Mutating a minibinder against an Enterococcus phage protein

An exposed strand edge poses a mixed chemical problem: its backbone offers hydrogen bonds, while the side chains around it can be greasy or charged. At this site on a phage protein from Enterococcus, the edge carries acidic, aliphatic and aromatic residues, beside a helix bearing aromatic and basic ones. Structures and effects on binding alike were computed, and none was measured.

Target sequence: MKYVWLFEKTPNDDMGLPDIYSSKKKAMHSFKDDYEFARARGMDVEIIYGTFGVAASWTENDEQQVSLRVERVKVL

Starting 83-residue minibinder: KIKLKIDPNRNMAFVAIPADEDSEEFNRKVRKARRAARKRGMTLVIILADDEDFEITEEDIRKVYGDFYGEDPEFFFFEEDFQ

Backbone model:
């Protein structure tokens, strides 16, 4: 049984795929980079932490909801 | 009633909400916790709980901080109830 760690920023381009990492630490590094950038821009970031992984979200320009997600995914 | 665990040094407020909460009740609890966190200028962290009487422990917060900061930093928090 094998797992990988997914990182995804939504919205992304239409052909964009989530980034896939072999470890949670690597996926979280990408998550933190975007999270810290959003906070530095003064975004009101909310975080949801659970067994699925972690998600963050905020609103850009009072219109667009942006979200980040790190999730453990089973390889079929 | 909503309980927040607050770390003023890192500007984070933690709330536990049952993972199986229906969406209307989940959103109501989030709105209350969001208002409380914004009043303090803090980032809201929602921890999805496995049961209704889940209480956030130091270990839960330490795991979150370990994920975000890569180290096991010292922290202090206090609890606040909201209606």
């Amino acid at each position: 049984m094998k797992y990988v760690w997914l990182f995804e920023k939504t919205p992304n381009d239409d052909m964009g795929l989530p980034d896939i990492y072999s470890s949670k630490k690597k996926a979280m590094h990408s998550f933190k980079d975007d999270y810290e950038f959003a906070r530095a821009r003064g975004m009101d970031v909310e975080i949801i932490y659970g067994t699925f992984g972690v998600a963050a979200s905020w609103t850009e320009n009072d219109e667009q909801q942006v979200s980040l997600r790190v999730e453990r995914v089973k390889v079929l | 009633k909503i309980k927040l665990k607050i770390d003023p040094n890192r500007n984070m407020a933690f709330v536990a909400i049952p993972a199986d909460e229906d969406s209307e009740e989940f959103n109501r609890k989030v709105r209350k916790a969001r208002r409380a966190a914004r009043k303090r200028g803090m980032t809201l962290v929602i921890i999805l709980a496995d049961d209704e009487d889940f209480e956030i422990t130091e270990e839960d917060i330490r795991k979150v901080y370990g994920d975000f900061y890569g180290e096991d930093p010292e922290f202090f928090f206090f609890e606040e109830d909201f209606q």

In the starting model, binder L44, I46 and L48 in strand 3 paired their backbones with target I47 and Y49. From helix 1, binder R34 and R38 formed salt bridges with target E46 and D44, respectively. From helix 2, binder V64 and D67 lay against target Y49, and binder F68 met target F31, Y35 and I47. All mutations below were in the binder.

Design 1 combined R34N, L44M, I47H and F68E, and was predicted to bind far more weakly than the start. The binder moved to a different pose, with its M44 against target V73 and its N34 against target L6. The salt bridge to target E46 was gone, and binder E68 found no steady partner. The shift could not be assigned to one mutation.

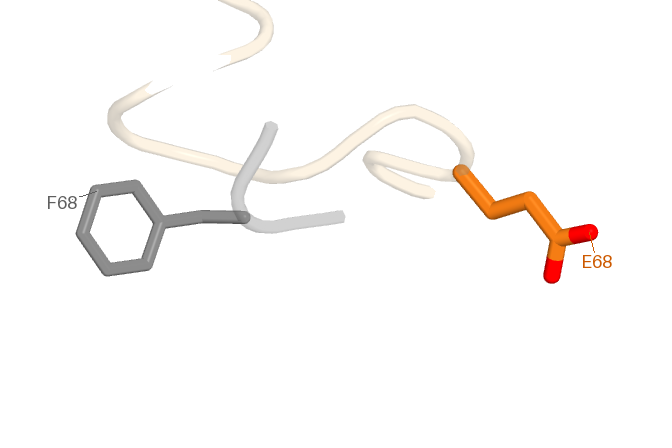
F68E with the old binder laid onto the new pose, old side chain gray and new orange; target residues, blue in close-ups, are too distant to be drawn here. Only one of the repeated predictions is pictured each time, with dashes for its possible hydrogen bonds; the description keeps to bonds found in a majority of the models.

Built into the starting design, R38H, T43N, L44F and K63N greatly loosened predicted binding. Design 2 could not be placed reliably, so its contacts were unknown. Histidine, shorter than arginine and mostly neutral, would be unlikely to keep the salt bridge to target D44, although the strand mutations may have mattered as much.

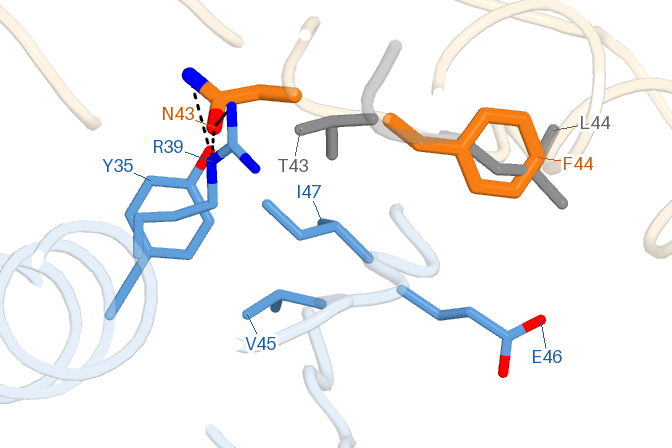
T43N and L44F, with target Y35, R39, V45, E46 and I47.

When R34Y, I46M, L48R and D67N were introduced in design 3, the modelled complex was far weaker, and its arrangement was uncertain. The mutations removed the charges that had paired with target E46 and K24. They also put arginine where binder L48 had covered target I48 and F52, plausibly a poor match for that nonpolar patch.

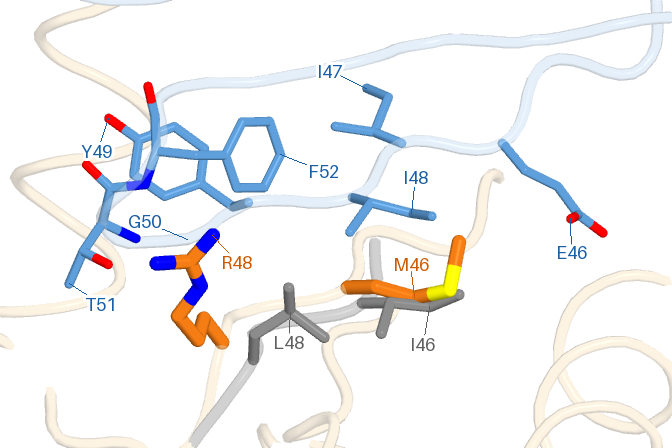
L48R and I46M laid onto the earlier pose, with target I47, I48, Y49 and F52.

Design 4, with D60E and V64A, was predicted to bind about as strongly as the start. Binder position 60 still had no steady contact, and A64 still reached target Y49, suggesting that a methyl group sufficed. Binder R10, N11 and T43 gained contacts with target R39, while binder R34 lost its packing against target E46 and binder F68 its backbone hydrogen bond to target K32. Neither mutation was kept.

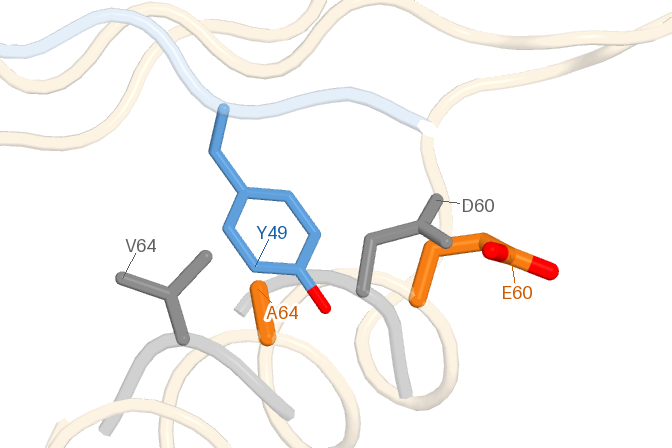
V64A and D60E, with target Y49.

In design 5, T43Y and L44H sharply loosened computed binding, and no dependable pose emerged. Binder T43 had only brushed target Y35, R39, V45 and I47, while binder L44 had rested against target E46. Rings at both positions may have crowded this end of the paired strand.

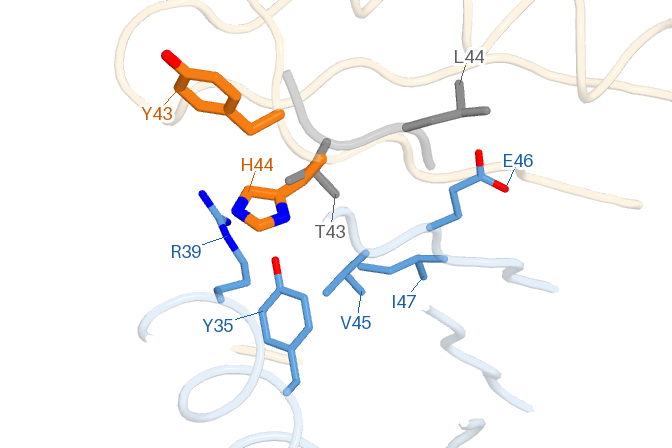
L44H and T43Y laid onto the earlier pose, with target Y35, R39, V45, E46 and I47.

With K63R, G66I, F68L and F77V in design 6, the predicted complex was about as tight as the start. Binder L68 kept only target F31 among the phenylalanine's partners, while binder R63 settled against target Y49. Binder positions 66 and 77 made no lasting contact. Leucine seemed an adequate replacement for the ring in this company, but the set was not carried forward.

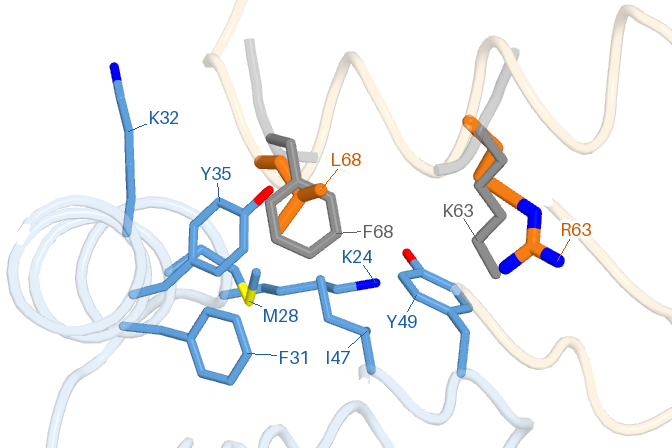
F68L and K63R, with target F31, K32, Y35, I47 and Y49.

Design 7 carried I47L and K63G, and its expected affinity was about unchanged. Both original side chains had only grazed target Y49. Binder L47 now lay against that ring and G63 had no steady contact, which suggested that both positions were peripheral. The start remained the best design so far.

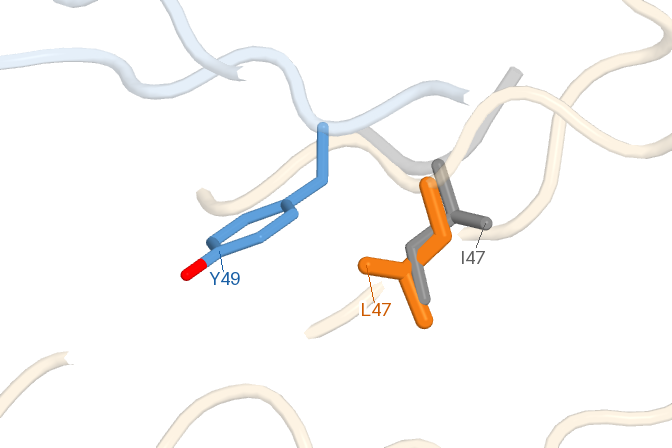
I47L, with target Y49.

Placed together in design 8, T43F and V45F greatly weakened predicted binding and left the pose unresolved. Binder V45 had sat against target I47, with binder T43 nearby. Both are small, beta-branched residues well suited to a strand, and phenyl rings may have been too bulky to let the backbones meet.

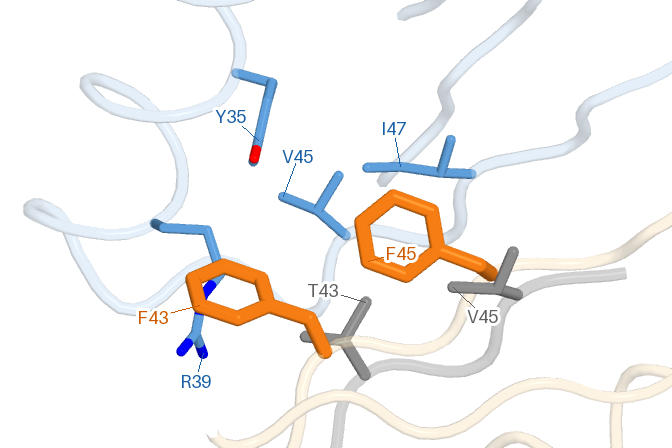
T43F and V45F, with target Y35, R39, V45 and I47.

When M12I, R34V, L44F and D67E were introduced in design 9, the computed complex was far weaker, with no trustworthy geometry. Valine could not replace the salt bridge from binder R34 to target E46. Glutamate kept the charge of binder D67, but its extra length might have fitted target K24 and Y49 less well.

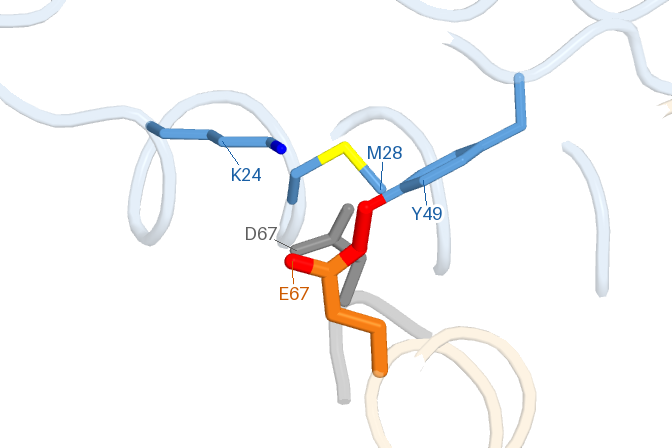
D67E, with target K24, M28 and Y49.

Design 10, bearing L44H and K63I, was predicted to bind far more weakly and could not be positioned with confidence. Binder K63 had hardly touched target Y49, and its position had accepted arginine and glycine. Suspicion therefore fell on L44H, shared with design 5, which put a polar ring on the paired strand beside target E46, though it was not tested alone.

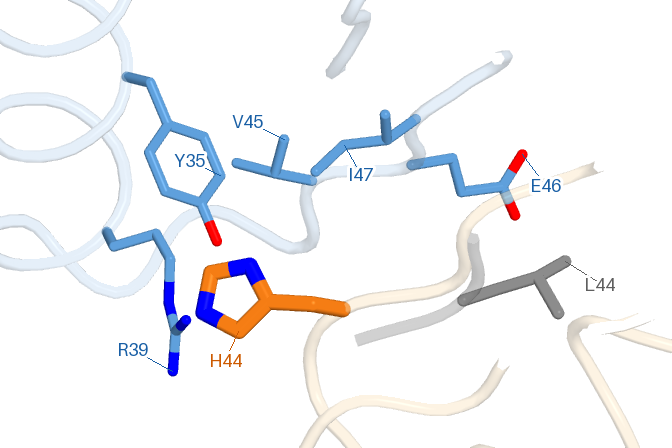
L44H laid onto the earlier pose, with target V45, E46 and I47.

Added to the start in design 11, M12W and F68E greatly loosened modelled binding. Binder W12 gained a hydrogen bond to target Y35, but binder E68 merely skimmed target K32, giving up the packing against target F31, Y35 and I47. Binder D67 also stopped packing against target Y49. The likeliest cost was offering a carboxylate to a hydrophobic patch.

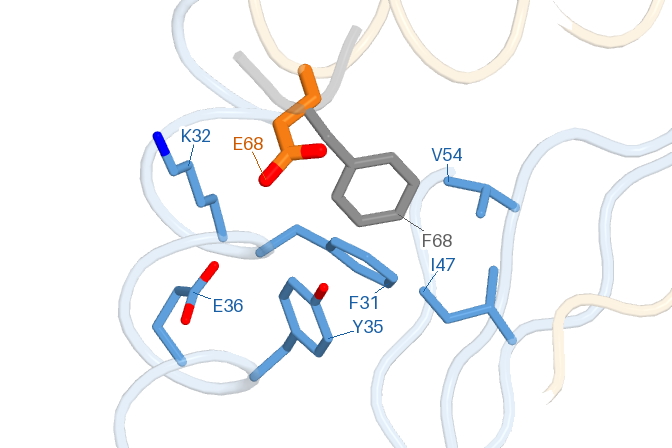
F68E, with target F31, K32, Y35, E36 and I47.

With L44W, L48A, V64I and F68L in design 12, the predicted complex was far weaker, and no reliable contacts could be read. Alanine would be too short to cover target I48 and F52 as binder L48 had, and tryptophan added considerable bulk beside target E46. Since F68L had been tolerated in design 6, the strand mutations seemed the more probable cause.

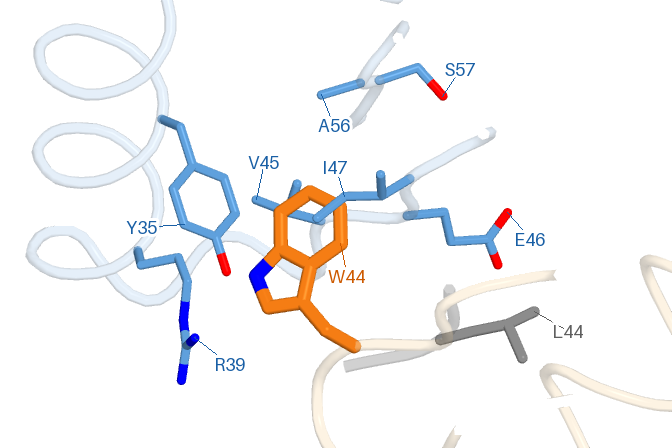
L44W laid onto the earlier pose, with target V45, E46, I47, A56 and S57.

Design 13 combined I47V, V64M, D67M and F68Y, and was predicted to bind more weakly than the start. Binder V47 and M64 behaved much like their predecessors. Binder M67 spread over target K24, M28, Y49, G53 and V54 but lost the aspartate's salt bridge and hydrogen bond. Binder Y68 lay against target K32 and Y35, leaving target F31 and I47. Broader packing at position 67 apparently did not repay these losses.

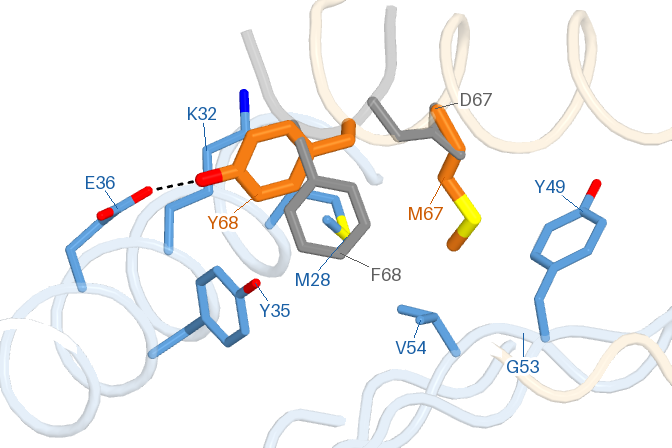
F68Y and D67M, with target M28, K32, Y35, Y49 and V54.

In design 14, R34Y and D67E loosened predicted binding. The binder adopted another pose, in which its Y34 met target L6, P18, E71 and V73 and its E67 paired with target K74. The original salt bridges to target E46 and K24 were lost, suggesting that one or both had helped to orient the binder.

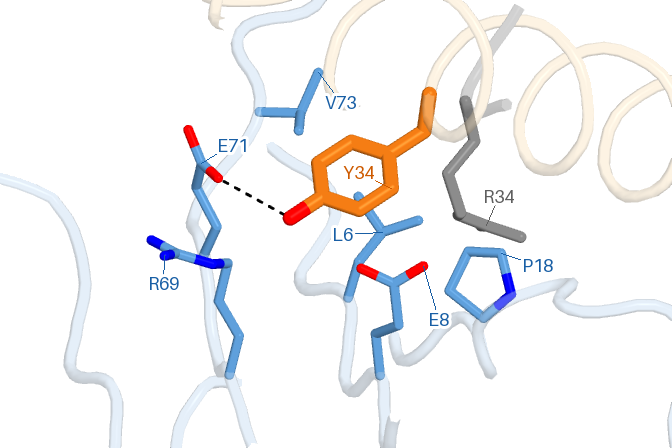
R34Y with the old binder laid onto the new pose, showing target L6, P18, E71 and V73.

When V64A, F68L, Y69T and F76H were introduced in design 15, the modelled complex was tighter, and this became the best design so far. Binder A64 stayed on target Y49, and binder L68 packed against target I47 with a backbone hydrogen bond to target Y35. Binder T69 lightly touched target K32 and Y35, while binder H76 had no steady partner. Binder R10, N11 and T43 engaged target R39, and binder R34 lost its packing against target E46. Those last shifts had also occurred in design 4 without benefit, so the contacts did not fully explain the gain. All four mutations were carried forward, with none singled out.

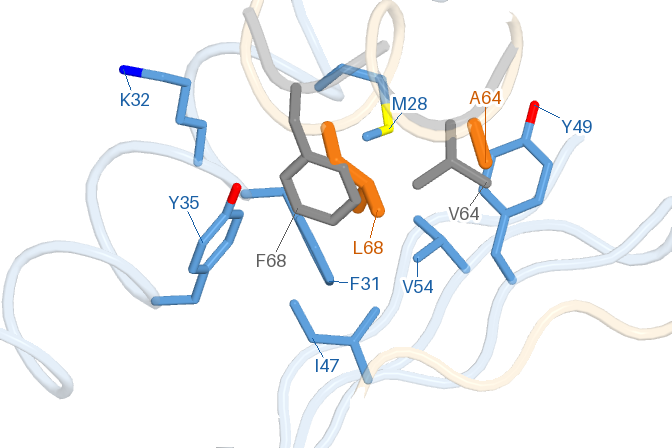
F68L and V64A, with target F31, Y35, I47 and Y49.

Design 16 added T43V and L68K, and was predicted to bind far more weakly than design 15, with no convincing pose. Binder T43 had been hydrogen bonded to target R39, and valine has a similar shape but no hydroxyl. Lysine brought a charge to where binder L68 had met target I47. Either could have been responsible, though the result fitted the earlier losses with glutamate at position 68.

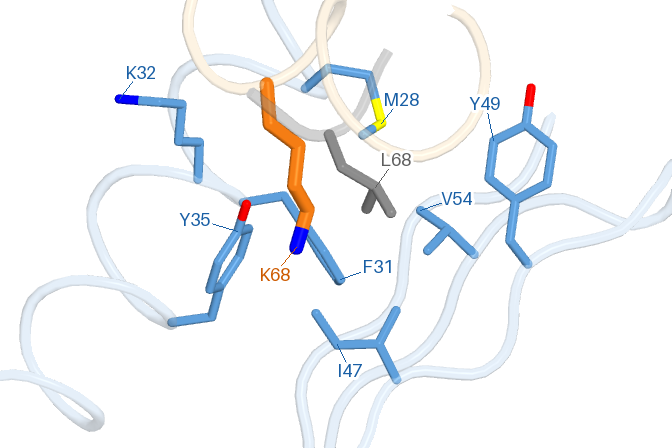
L68K laid onto the earlier pose, with target F31, K32, Y35 and I47.

Built into the best design so far, R10Q, L44F, I47V and L48K loosened computed binding in design 17. Binder Q10 kept the backbone hydrogen bond to target R39, and binder V47 leaned on target Y49. Binder F44 kept the leucine's contacts, so a ring there did not necessarily prevent strand pairing. Binder K48 held its backbone bond and its contact with target I48 but lost target F52, a plausible source of the decline. Binder I46 also lost its packing against target E46.

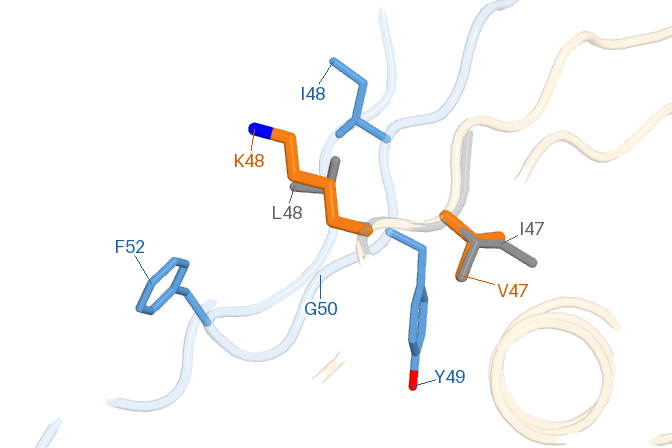
L48K and I47V, with target I48, Y49, G50 and F52.

When P8K and N11K were introduced in design 18, the predicted complex was tighter than that of design 15, making this the best design so far. Binder K8, like the proline, had no steady target contact, and binder K11 kept the backbone hydrogen bond to target R39. The new contact was elsewhere, between binder L68 and target F31. A small adjustment in seating was possible, but the lysines' own contacts did not explain the improvement.

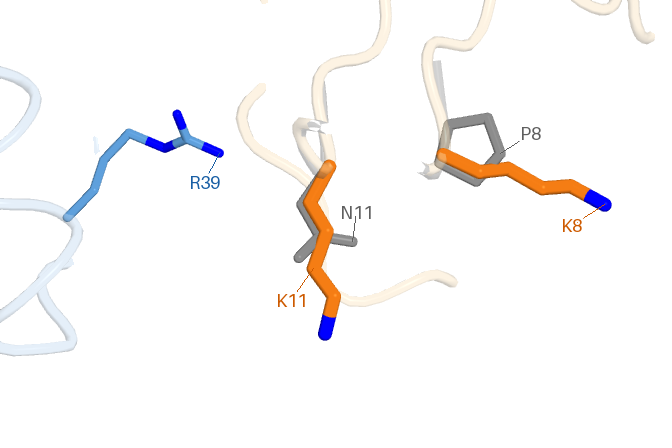
N11K and P8K, with target R39.

Design 19 added F26Y and K39E, and was predicted to bind about as strongly as design 18. Binder Y26 just reached target I48, binder position 39 remained without a steady partner, and binder D50 gained a contact with target T51. These changes at the rim seemed to matter little, and the mutations were not kept.

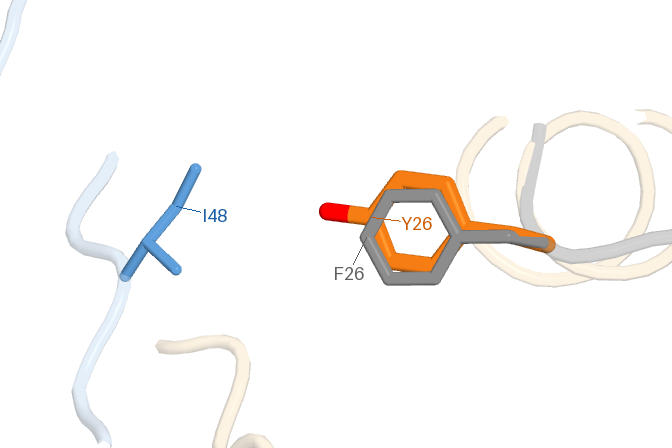
F26Y, with target I48.

The best design overall was design 18, carrying P8K, N11K, V64A, F68L, Y69T and F76H. Its interface was modelled with confidence, and it was predicted to bind more strongly than the start.

Final sequence: KIKLKIDKNRKMAFVAIPADEDSEEFNRKVRKARRAARKRGMTLVIILADDEDFEITEEDIRKAYGDLTGEDPEFHFFEEDFQ

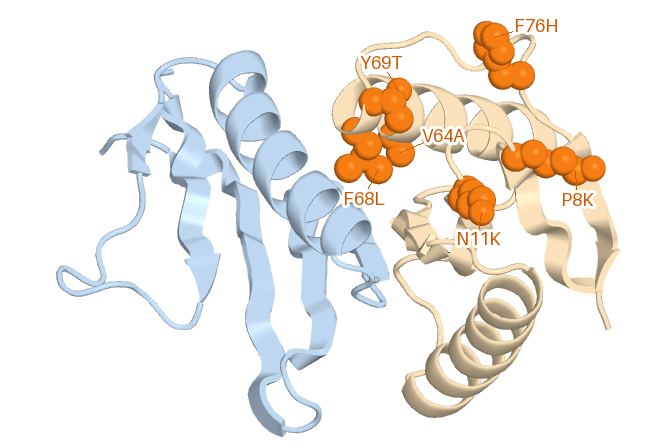
The whole final complex, with the target pale blue, the binder pale orange and the side chains that differ from the start as orange spheres.

The predictions favored a binder whose strand pairs with target I47 and Y49 through hydrophobic residues: L44 beside target E46, V45 on target I47, I46 on target I48, and L48 over target I48 and F52. At one end of that strand, they favored a small, hydrogen-bonding T43, which held target R39 together with backbone hydrogen bonds from binder positions 10 and 11. Complementary charges flanked the strand, with binder R34 and R38 facing target E46 and D44, and binder D67 engaging target K24 and Y49. In helix 2, alanine sufficed at binder position 64, while position 68 did best as leucine or phenylalanine against target F31 and I47.

The predictions disfavored designs with a charge at binder position 48 or 68, aromatic bulk at 43 or 45, or any tested replacement of binder R34, L44 or D67. Because the mutations always came in groups, each of these preferences remained an inference.